Engineer: The target is the protein with UniProt accession Q58428, and the binder is an antibody Fv.

Target sequence: SGGKDINYIEVNYEIKKGSLFPPGFVDCNENISYNDEVVLIKDDTFLGIGRALMSGFEMKKAKHGALVNIRNVKS

Starting design: VH: QITLKESGPTLVKPTQTLTLTCSFSGFSLSTSGVGVGWIRQPPGKALEWLALIDWDDDKYHTTSLKTRLTISKDTSKNQVVLTMTNMDPVDTATYYCAREYYDFWSGSDAFDIWGQGTTVTVSS VL: ELVLTQPPSVSAAPGQKVTISCSGSSSNIENNYVSWYQQLPGTAPKLLIYENNKRPSGIPDRFSGSKSGTSATLGITGLQTGDEADYYCGTWDTYLRVYVFGGGTELTVL

Folding the sequences together gives this model.
């Protein structure tokens, strides 16, 4: 399917294992659901895999709390 | 110097609405990354976070009391107001307001400056 | 049941070390920053640790914080009688979208 079907999250920095917080967030597929597996990207480059801690719609508005649990980082 | 002070009635009757005002100085709620929260503590018991209002007027309320709590701000007066409806004797507590500081680089927050608290007794 | 669980009390002698635990879940302690608050008898709480392990200005380095998994720990070394207080952990819960405090721990210095 097209790119809109992928559970992507775009970030503004080189990630590490831990949590993604709102300051590092750029954009995402708003159809992501809580607890979905997500793909973290920067400048169209795959960075790693995480688990959503809220919906993609909520991520776009969030100010407080972690958005994603980053589980794996590409070496 | 940053200070916050709680004011309002010290005695309310069951079913009445409690209105508490947090008056602060040394900072402004128009400043990004700053909010004011309310926390209560029943005698001899733990702290309970109640509500928060931030610099963009976003509001958060503890789940169990969401329908009873309203939080608002008047930035020009450096005041935040908490309203709690349908008071009951179990709501007897010391009520604190505290400044929330949000770090835009890390995304962390904490309550860094607290008022001295005001004790509210709910009794017939 | 409390979202964040702390032991109700801990004690140790002056000069000794104590740790205070705070247990939570993936929606709070594991993925969010943990703060610790000190409440001396008859006073308002004071921020002691923020961002898991950072100290505000004026807090001595004998106070430390750490986190592993869903558990956070406050460490206090060189205990003084002035450290007798209640200690609370606090953090944001992303699932509930609220801030939560632990149940508190009463420290007695014997």

Where does the antibody sit?

Analyst: On a site made largely of loops. VH surrounds the target's Lys63 and His64 with acidic and aromatic side chains, while VL reaches the target's Ser19, Tyr34, Leu53, Ala66 and Asn69. Numbering is sequential along each chain. All structures and binding outcomes here are computed, and none is measured.

Engineer: The first trial changes VH serine 30 to threonine, VH valine 34 to methionine and VL valine 98 to alanine. None has a lasting target contact. What happens?

Analyst: The set is predicted to be damaging, so the starting design remains the parent, the best design so far. The new residues also stay off the target, but VH Glu100 loses its hydrogen bond to target His64, which suggests an indirect shift in the binding loops.

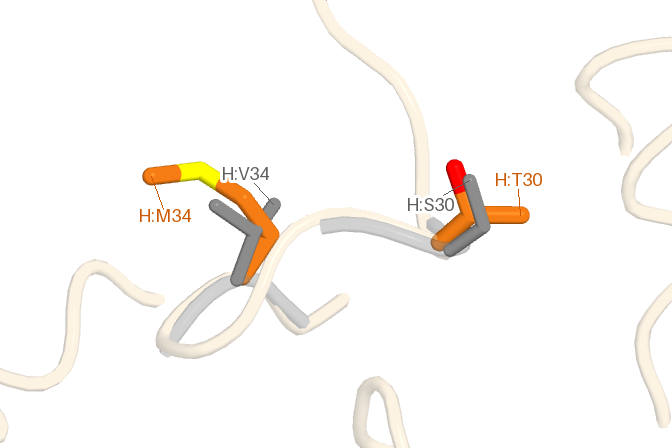
VH serine 30 to threonine and valine 34 to methionine, with old side chains gray and new ones orange; target residues, blue in close-ups, are too distant to appear. In every panel, a dashed line is a polar contact in that particular model; a bond that most other predictions lack is treated as absent in the text.

Engineer: Next come VL glutamate 30 to tyrosine and VL threonine 94 to serine. Glu30 grazes target Ser19, while Thr94 rests against target Leu53 and hydrogen-bonds to the Ala66 backbone.

Analyst: The pair is predicted to be tolerated, without a gain, and is not kept. Tyr30 only brushes target Asn69. Ser94 gives up the Leu53 packing but keeps the hydrogen bond, plausibly because the hydroxyl survives removal of the methyl group.

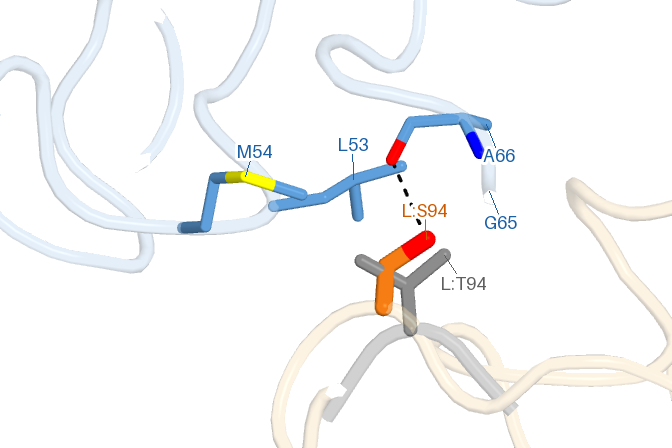
VL threonine 94 to serine, beside target Leu53, Met54, Gly65 and Ala66.

Engineer: What about VL threonine 94 to serine with VH tryptophan 105 to arginine? That tryptophan just skims target Pro23.

Analyst: This is a far better predicted binder and becomes the parent. Arg105 also skims Pro23, and Ser94 holds both the Leu53 and Ala66 contacts. Target Gly65 now lies against VL Asn32 instead of VL Trp92. These small shifts do not explain so large a gain, and neither change can take sole credit.

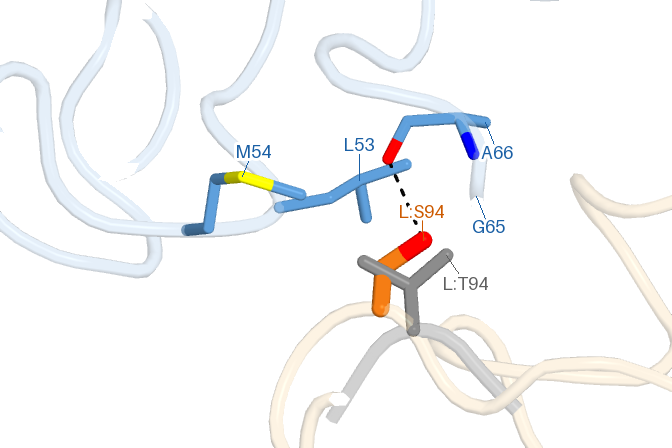
VL threonine 94 to serine, with target Leu53, Met54, Gly65 and Ala66 drawn.

Engineer: Now VH aspartate 56 to glutamine and VL tyrosine 95 to valine. Asp56 presses against target Lys63 in a salt bridge, and Tyr95 lies against target Tyr34.

Analyst: Together they are predicted to be severely damaging and are dropped. Val95 still meets Tyr34, but Gln56 hardly reaches Lys63, which also loses its salt bridge to VH Asp58 and its packing with VH Trp55 and Tyr102. Removing a negative charge beside the lysine is a likely cause, though the smaller valine may contribute.

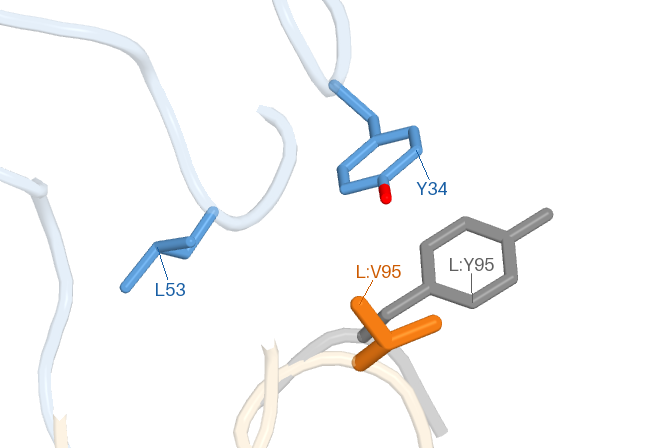
VL tyrosine 95 to valine, near target Tyr34 and Leu53.

Engineer: Suppose we take VH arginine 105 to tryptophan and VL valine 98 to alanine. The arginine grazes target Pro23, and the valine is off the interface.

Analyst: That gives a poorer predicted binder, so the parent stands. Trp105 settles onto Pro23, but VH Asp56 and Tyr102 lose their packing with target Lys63, and VL Arg97 comes close to the similarly charged target Lys61. Those costs may outweigh the new contact.

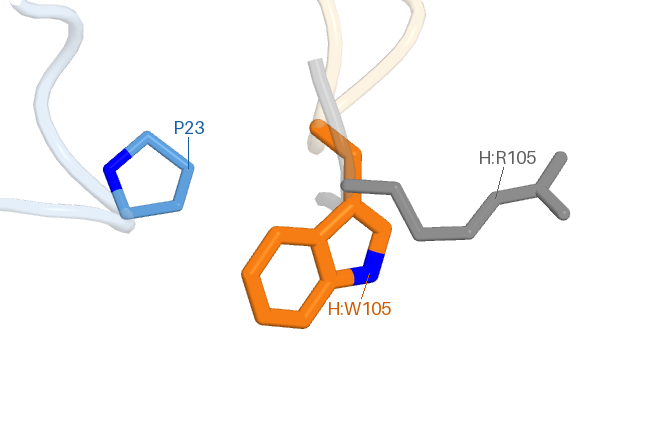
VH arginine 105 to tryptophan, beside target Pro23.

Engineer: Another trial combines VH serine 30 to threonine, VH valine 34 to methionine, VH phenylalanine 104 to tyrosine and VL valine 98 to glycine. Only Phe104 reaches the target, lightly, at Pro23.

Analyst: The combination is predicted to be damaging and is set aside. Tyr104 touches Pro23 just as lightly, and the others remain out of contact. Target Lys63 loses packing with VH Trp55, Asp56 and Tyr102, which may account for the decline, but no single change is isolated.

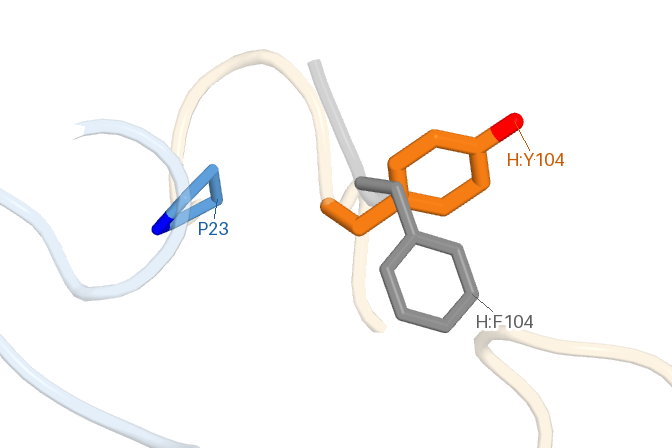
VH phenylalanine 104 to tyrosine, beside target Pro23.

Engineer: And VH tryptophan 55 to tyrosine alone? Its ring lies against target Lys63.

Analyst: It makes a poorer predicted binder and is not adopted. The smaller ring scarcely meets Lys63. Target His64 loses its hydrogen bond with VH Glu100, although its backbone gains one with VL Trp92. In this parent, the losses seem to outweigh the gains.

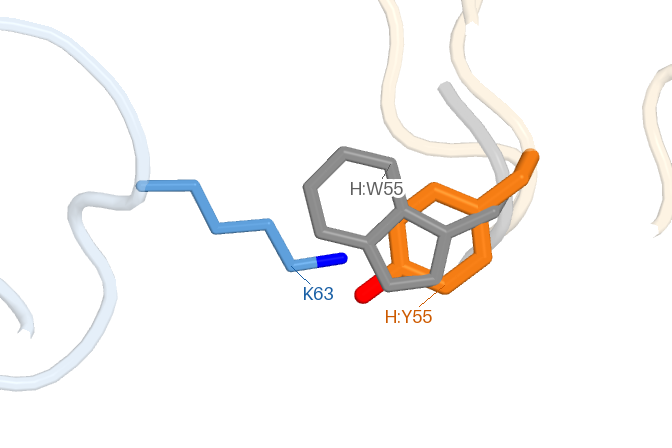
VH tryptophan 55 to tyrosine, next to target Lys63.

Engineer: What if VH tryptophan 55 to tyrosine comes with VH phenylalanine 104 to tyrosine, changing the rings by target Lys63 and Pro23 together?

Analyst: That is predicted to be tolerated, about level with the parent, which stays. Tyr55 has no lasting contact, while Tyr104 brushes both Pro23 and Lys63. Compared with the previous trial, Tyr104 appears to offset the cost of Tyr55, though such faint contacts hardly explain how.

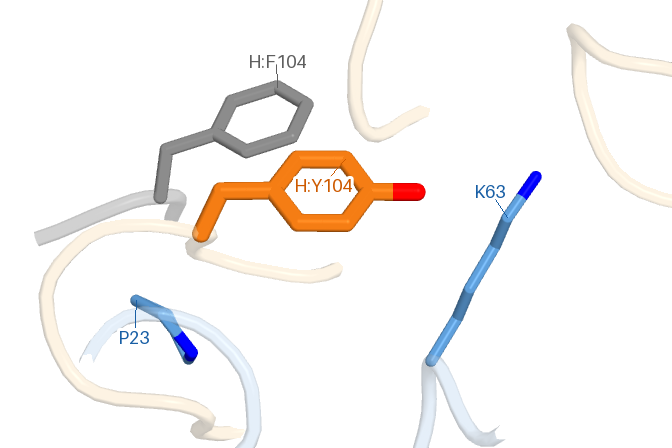
VH phenylalanine 104 to tyrosine, with target Pro23 and Lys63.

Engineer: Next are VH valine 34 to methionine, VH arginine 105 to tryptophan, VL glutamate 51 to aspartate and VL valine 98 to alanine. Of these, only Arg105 touches the target, faintly, at Pro23.

Analyst: The set is predicted to be slightly advantageous, and all four pass into the new parent. Trp105 rests on Pro23, VH Phe104 covers target Pro22 and Pro23, and VH Tyr102 hydrogen-bonds to the target's Gly65 backbone. Some packing around target Lys63 and His64 goes, including that of VH Trp55. Aromatic faces suit proline rings, which may explain the gain. Since Trp105 with Ala98 fared worse earlier, Met34, Asp51 or both seem to help indirectly, though like Ala98 they make no lasting contact.

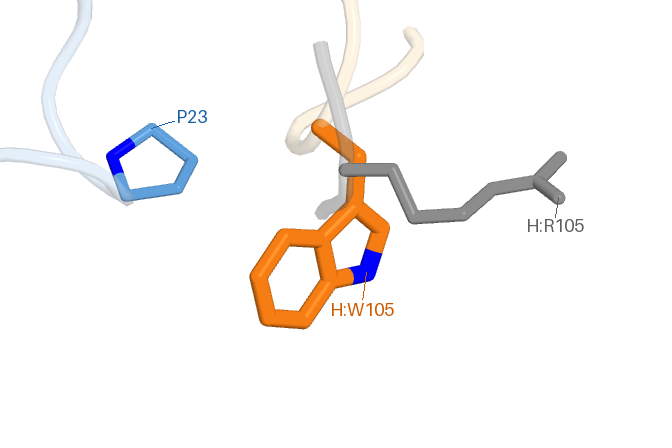
VH arginine 105 to tryptophan, with target Pro23 drawn.

Engineer: On this parent, how do VH tryptophan 55 to tyrosine and VH phenylalanine 104 to tyrosine fare? Trp55 is now off the target, and Phe104 covers target Pro22 and Pro23.

Analyst: They yield a slightly better predicted binder, which becomes the parent. Tyr55 stays out of contact and Tyr104 covers the same prolines, so the contacts do not explain the gain. Replacing Trp55 may cost less once it has no Lys63 contact to lose.

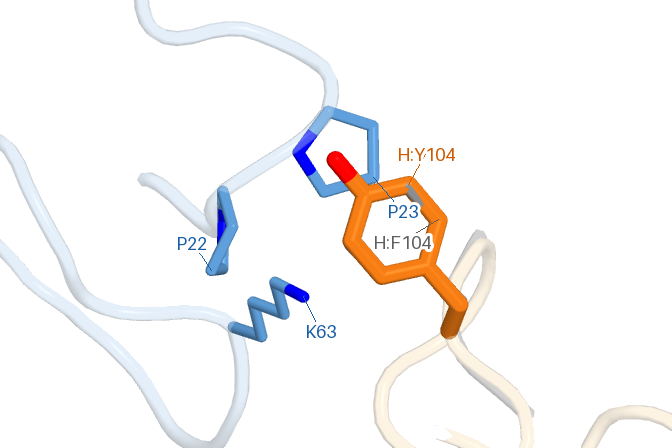
VH phenylalanine 104 to tyrosine, near target Pro22, Pro23 and Lys63.

Engineer: Then VH serine 30 to threonine, VH tryptophan 105 to tyrosine and VL leucine 96 to lysine? Trp105 sits on target Pro23, and the others have no lasting contact.

Analyst: These are predicted to be tolerated, with no advantage, so none is kept. Thr30 and Lys96 stay clear of the target. Tyr105 preserves the Pro23 packing, suggesting that either aromatic ring can serve.

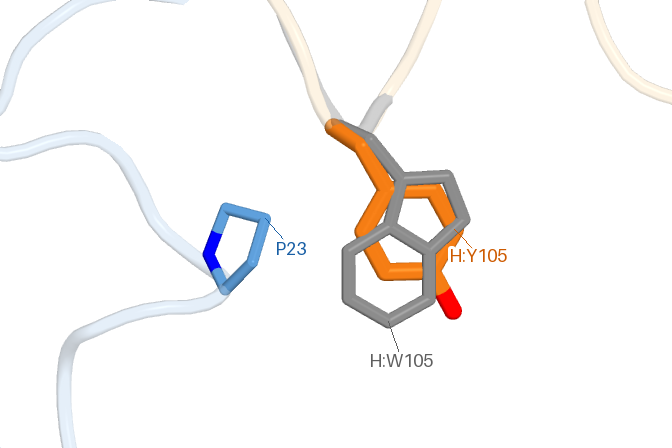
VH tryptophan 105 to tyrosine, beside target Pro23.

Engineer: What about VL asparagine 31 to tyrosine? The asparagine hydrogen-bonds to target Ser19 through both backbone and side chain, and nestles among Ser19, Leu53 and Asn69.

Analyst: The result is a far poorer predicted binder, and Asn31 stays. Tyr31 keeps the backbone bond and the Leu53 and Asn69 packing, and even hydrogen-bonds to Asn69. However, its side chain no longer bonds to or rests against Ser19. Farther away, VH Tyr104 leaves target Pro22 and VH Asp109 loses a hydrogen bond to target His64. The bulky ring probably shifts the antibody where a compact amide fits.

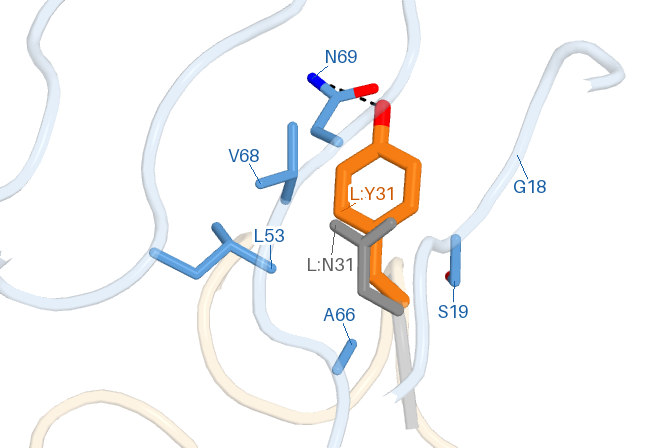
VL asparagine 31 to tyrosine, among target residues including Ser19, Leu53 and Asn69.

Engineer: How about just VH serine 30 to threonine and VL leucine 96 to lysine, both off the interface?

Analyst: Predicted binding is essentially unchanged, and the parent is retained. Neither new side chain engages the target, which is probably why.

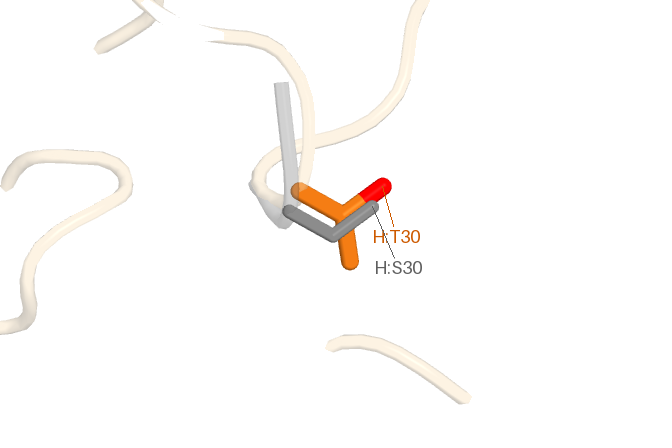
VH serine 30 to threonine, with no target residue near enough to draw.

Engineer: Now take those same two changes and add VH tryptophan 105 to arginine, replacing the ring on target Pro23.

Analyst: This is predicted to be damaging and is discarded. Thr30 and Lys96 still make no contact, Arg105 only grazes Pro23, and VH Tyr104 loses its hold on both target prolines. Because the other changes were neutral together, arginine is the likely cause. It was part of a large gain earlier, so its effect seems to depend on the surrounding sequence.

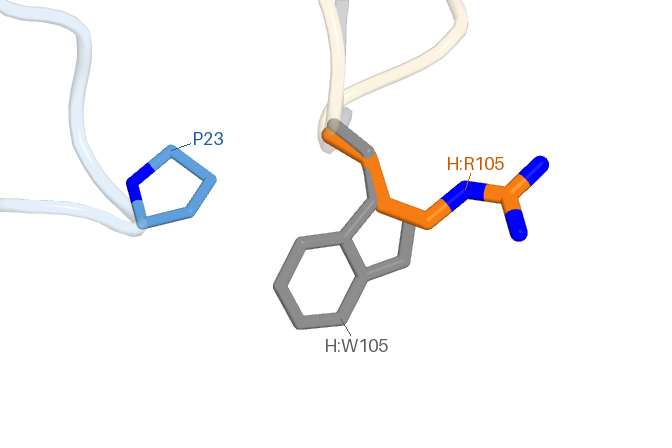
VH tryptophan 105 to arginine, next to target Pro23.

Engineer: And VH serine 30 to threonine, VL serine 26 to threonine and VL leucine 96 to arginine? Only Ser26 meets the target, brushing Leu53.

Analyst: The trio is predicted to be tolerated but does not displace the parent. Thr26 leans against target Asn69, while Thr30 and Arg96 make no lasting contact. The added packing apparently brings little.

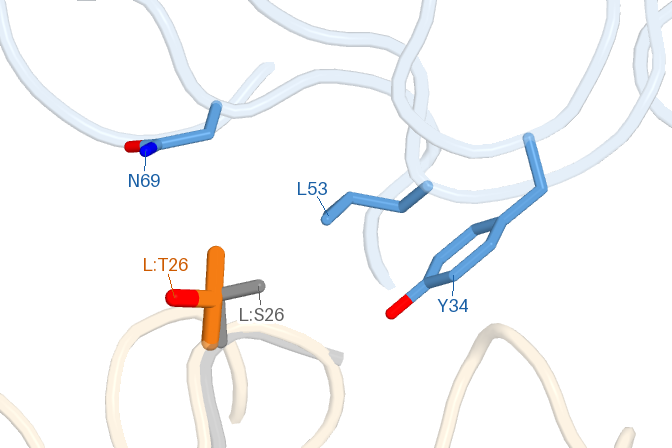
VL serine 26 to threonine, near target Tyr34, Leu53 and Asn69.

Engineer: Which design is best overall?

Analyst: The current parent, a far better predicted binder than the start. It carries VH Met34, Tyr55 and Tyr104 and VL Asp51, Ser94 and Ala98, with VH Trp105 restored.

Its sequence is: VH: QITLKESGPTLVKPTQTLTLTCSFSGFSLSTSGMGVGWIRQPPGKALEWLALIDYDDDKYHTTSLKTRLTISKDTSKNQVVLTMTNMDPVDTATYYCAREYYDYWSGSDAFDIWGQGTTVTVSS VL: ELVLTQPPSVSAAPGQKVTISCSGSSSNIENNYVSWYQQLPGTAPKLLIYDNNKRPSGIPDRFSGSKSGTSATLGITGLQTGDEADYYCGTWDSYLRAYVFGGGTELTVL

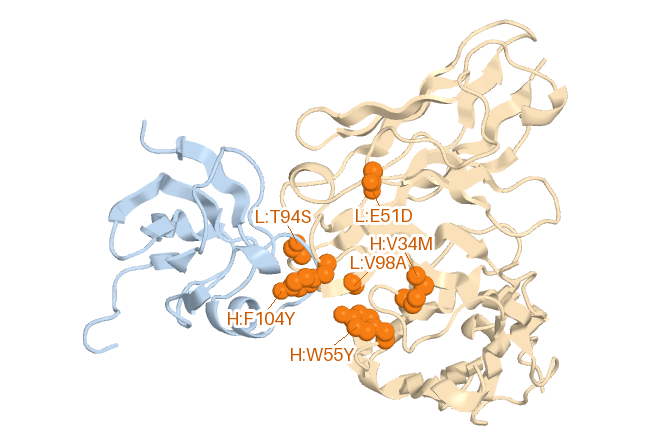
The whole final complex, with the target pale blue, the binder pale orange and side chains that differ from the start as orange spheres.

Engineer: So what does this target want from a binder?

Analyst: The predictions favor acidic side chains at VH 56 and 58 to pair with target Lys63, and at VH 100 and 109 to hydrogen-bond with target His64. Aromatic VH Tyr102 and VL Trp92 flank that histidine. In the best design, rings at VH 104 and 105 cover the target's Pro22 and Pro23 patch, with tryptophan or tyrosine serving at 105.

In VL, they favor compact polar residues: Asn31 for target Ser19, and Asn32 and a small hydroxyl side chain at 94 for the target's Ala66 backbone. VL Tyr95 supplies a ring against target Tyr34. Several of these positions are never varied, so their roles rest on modelled contacts alone.

The predictions argue against a bulky tyrosine at VL 31, against removing the VH 56 charge while shrinking VL 95, and against arginine at VH 105 once rings cover the prolines. They also caution against assuming that changes away from the interface are harmless, or that a change behaves alike in every parent.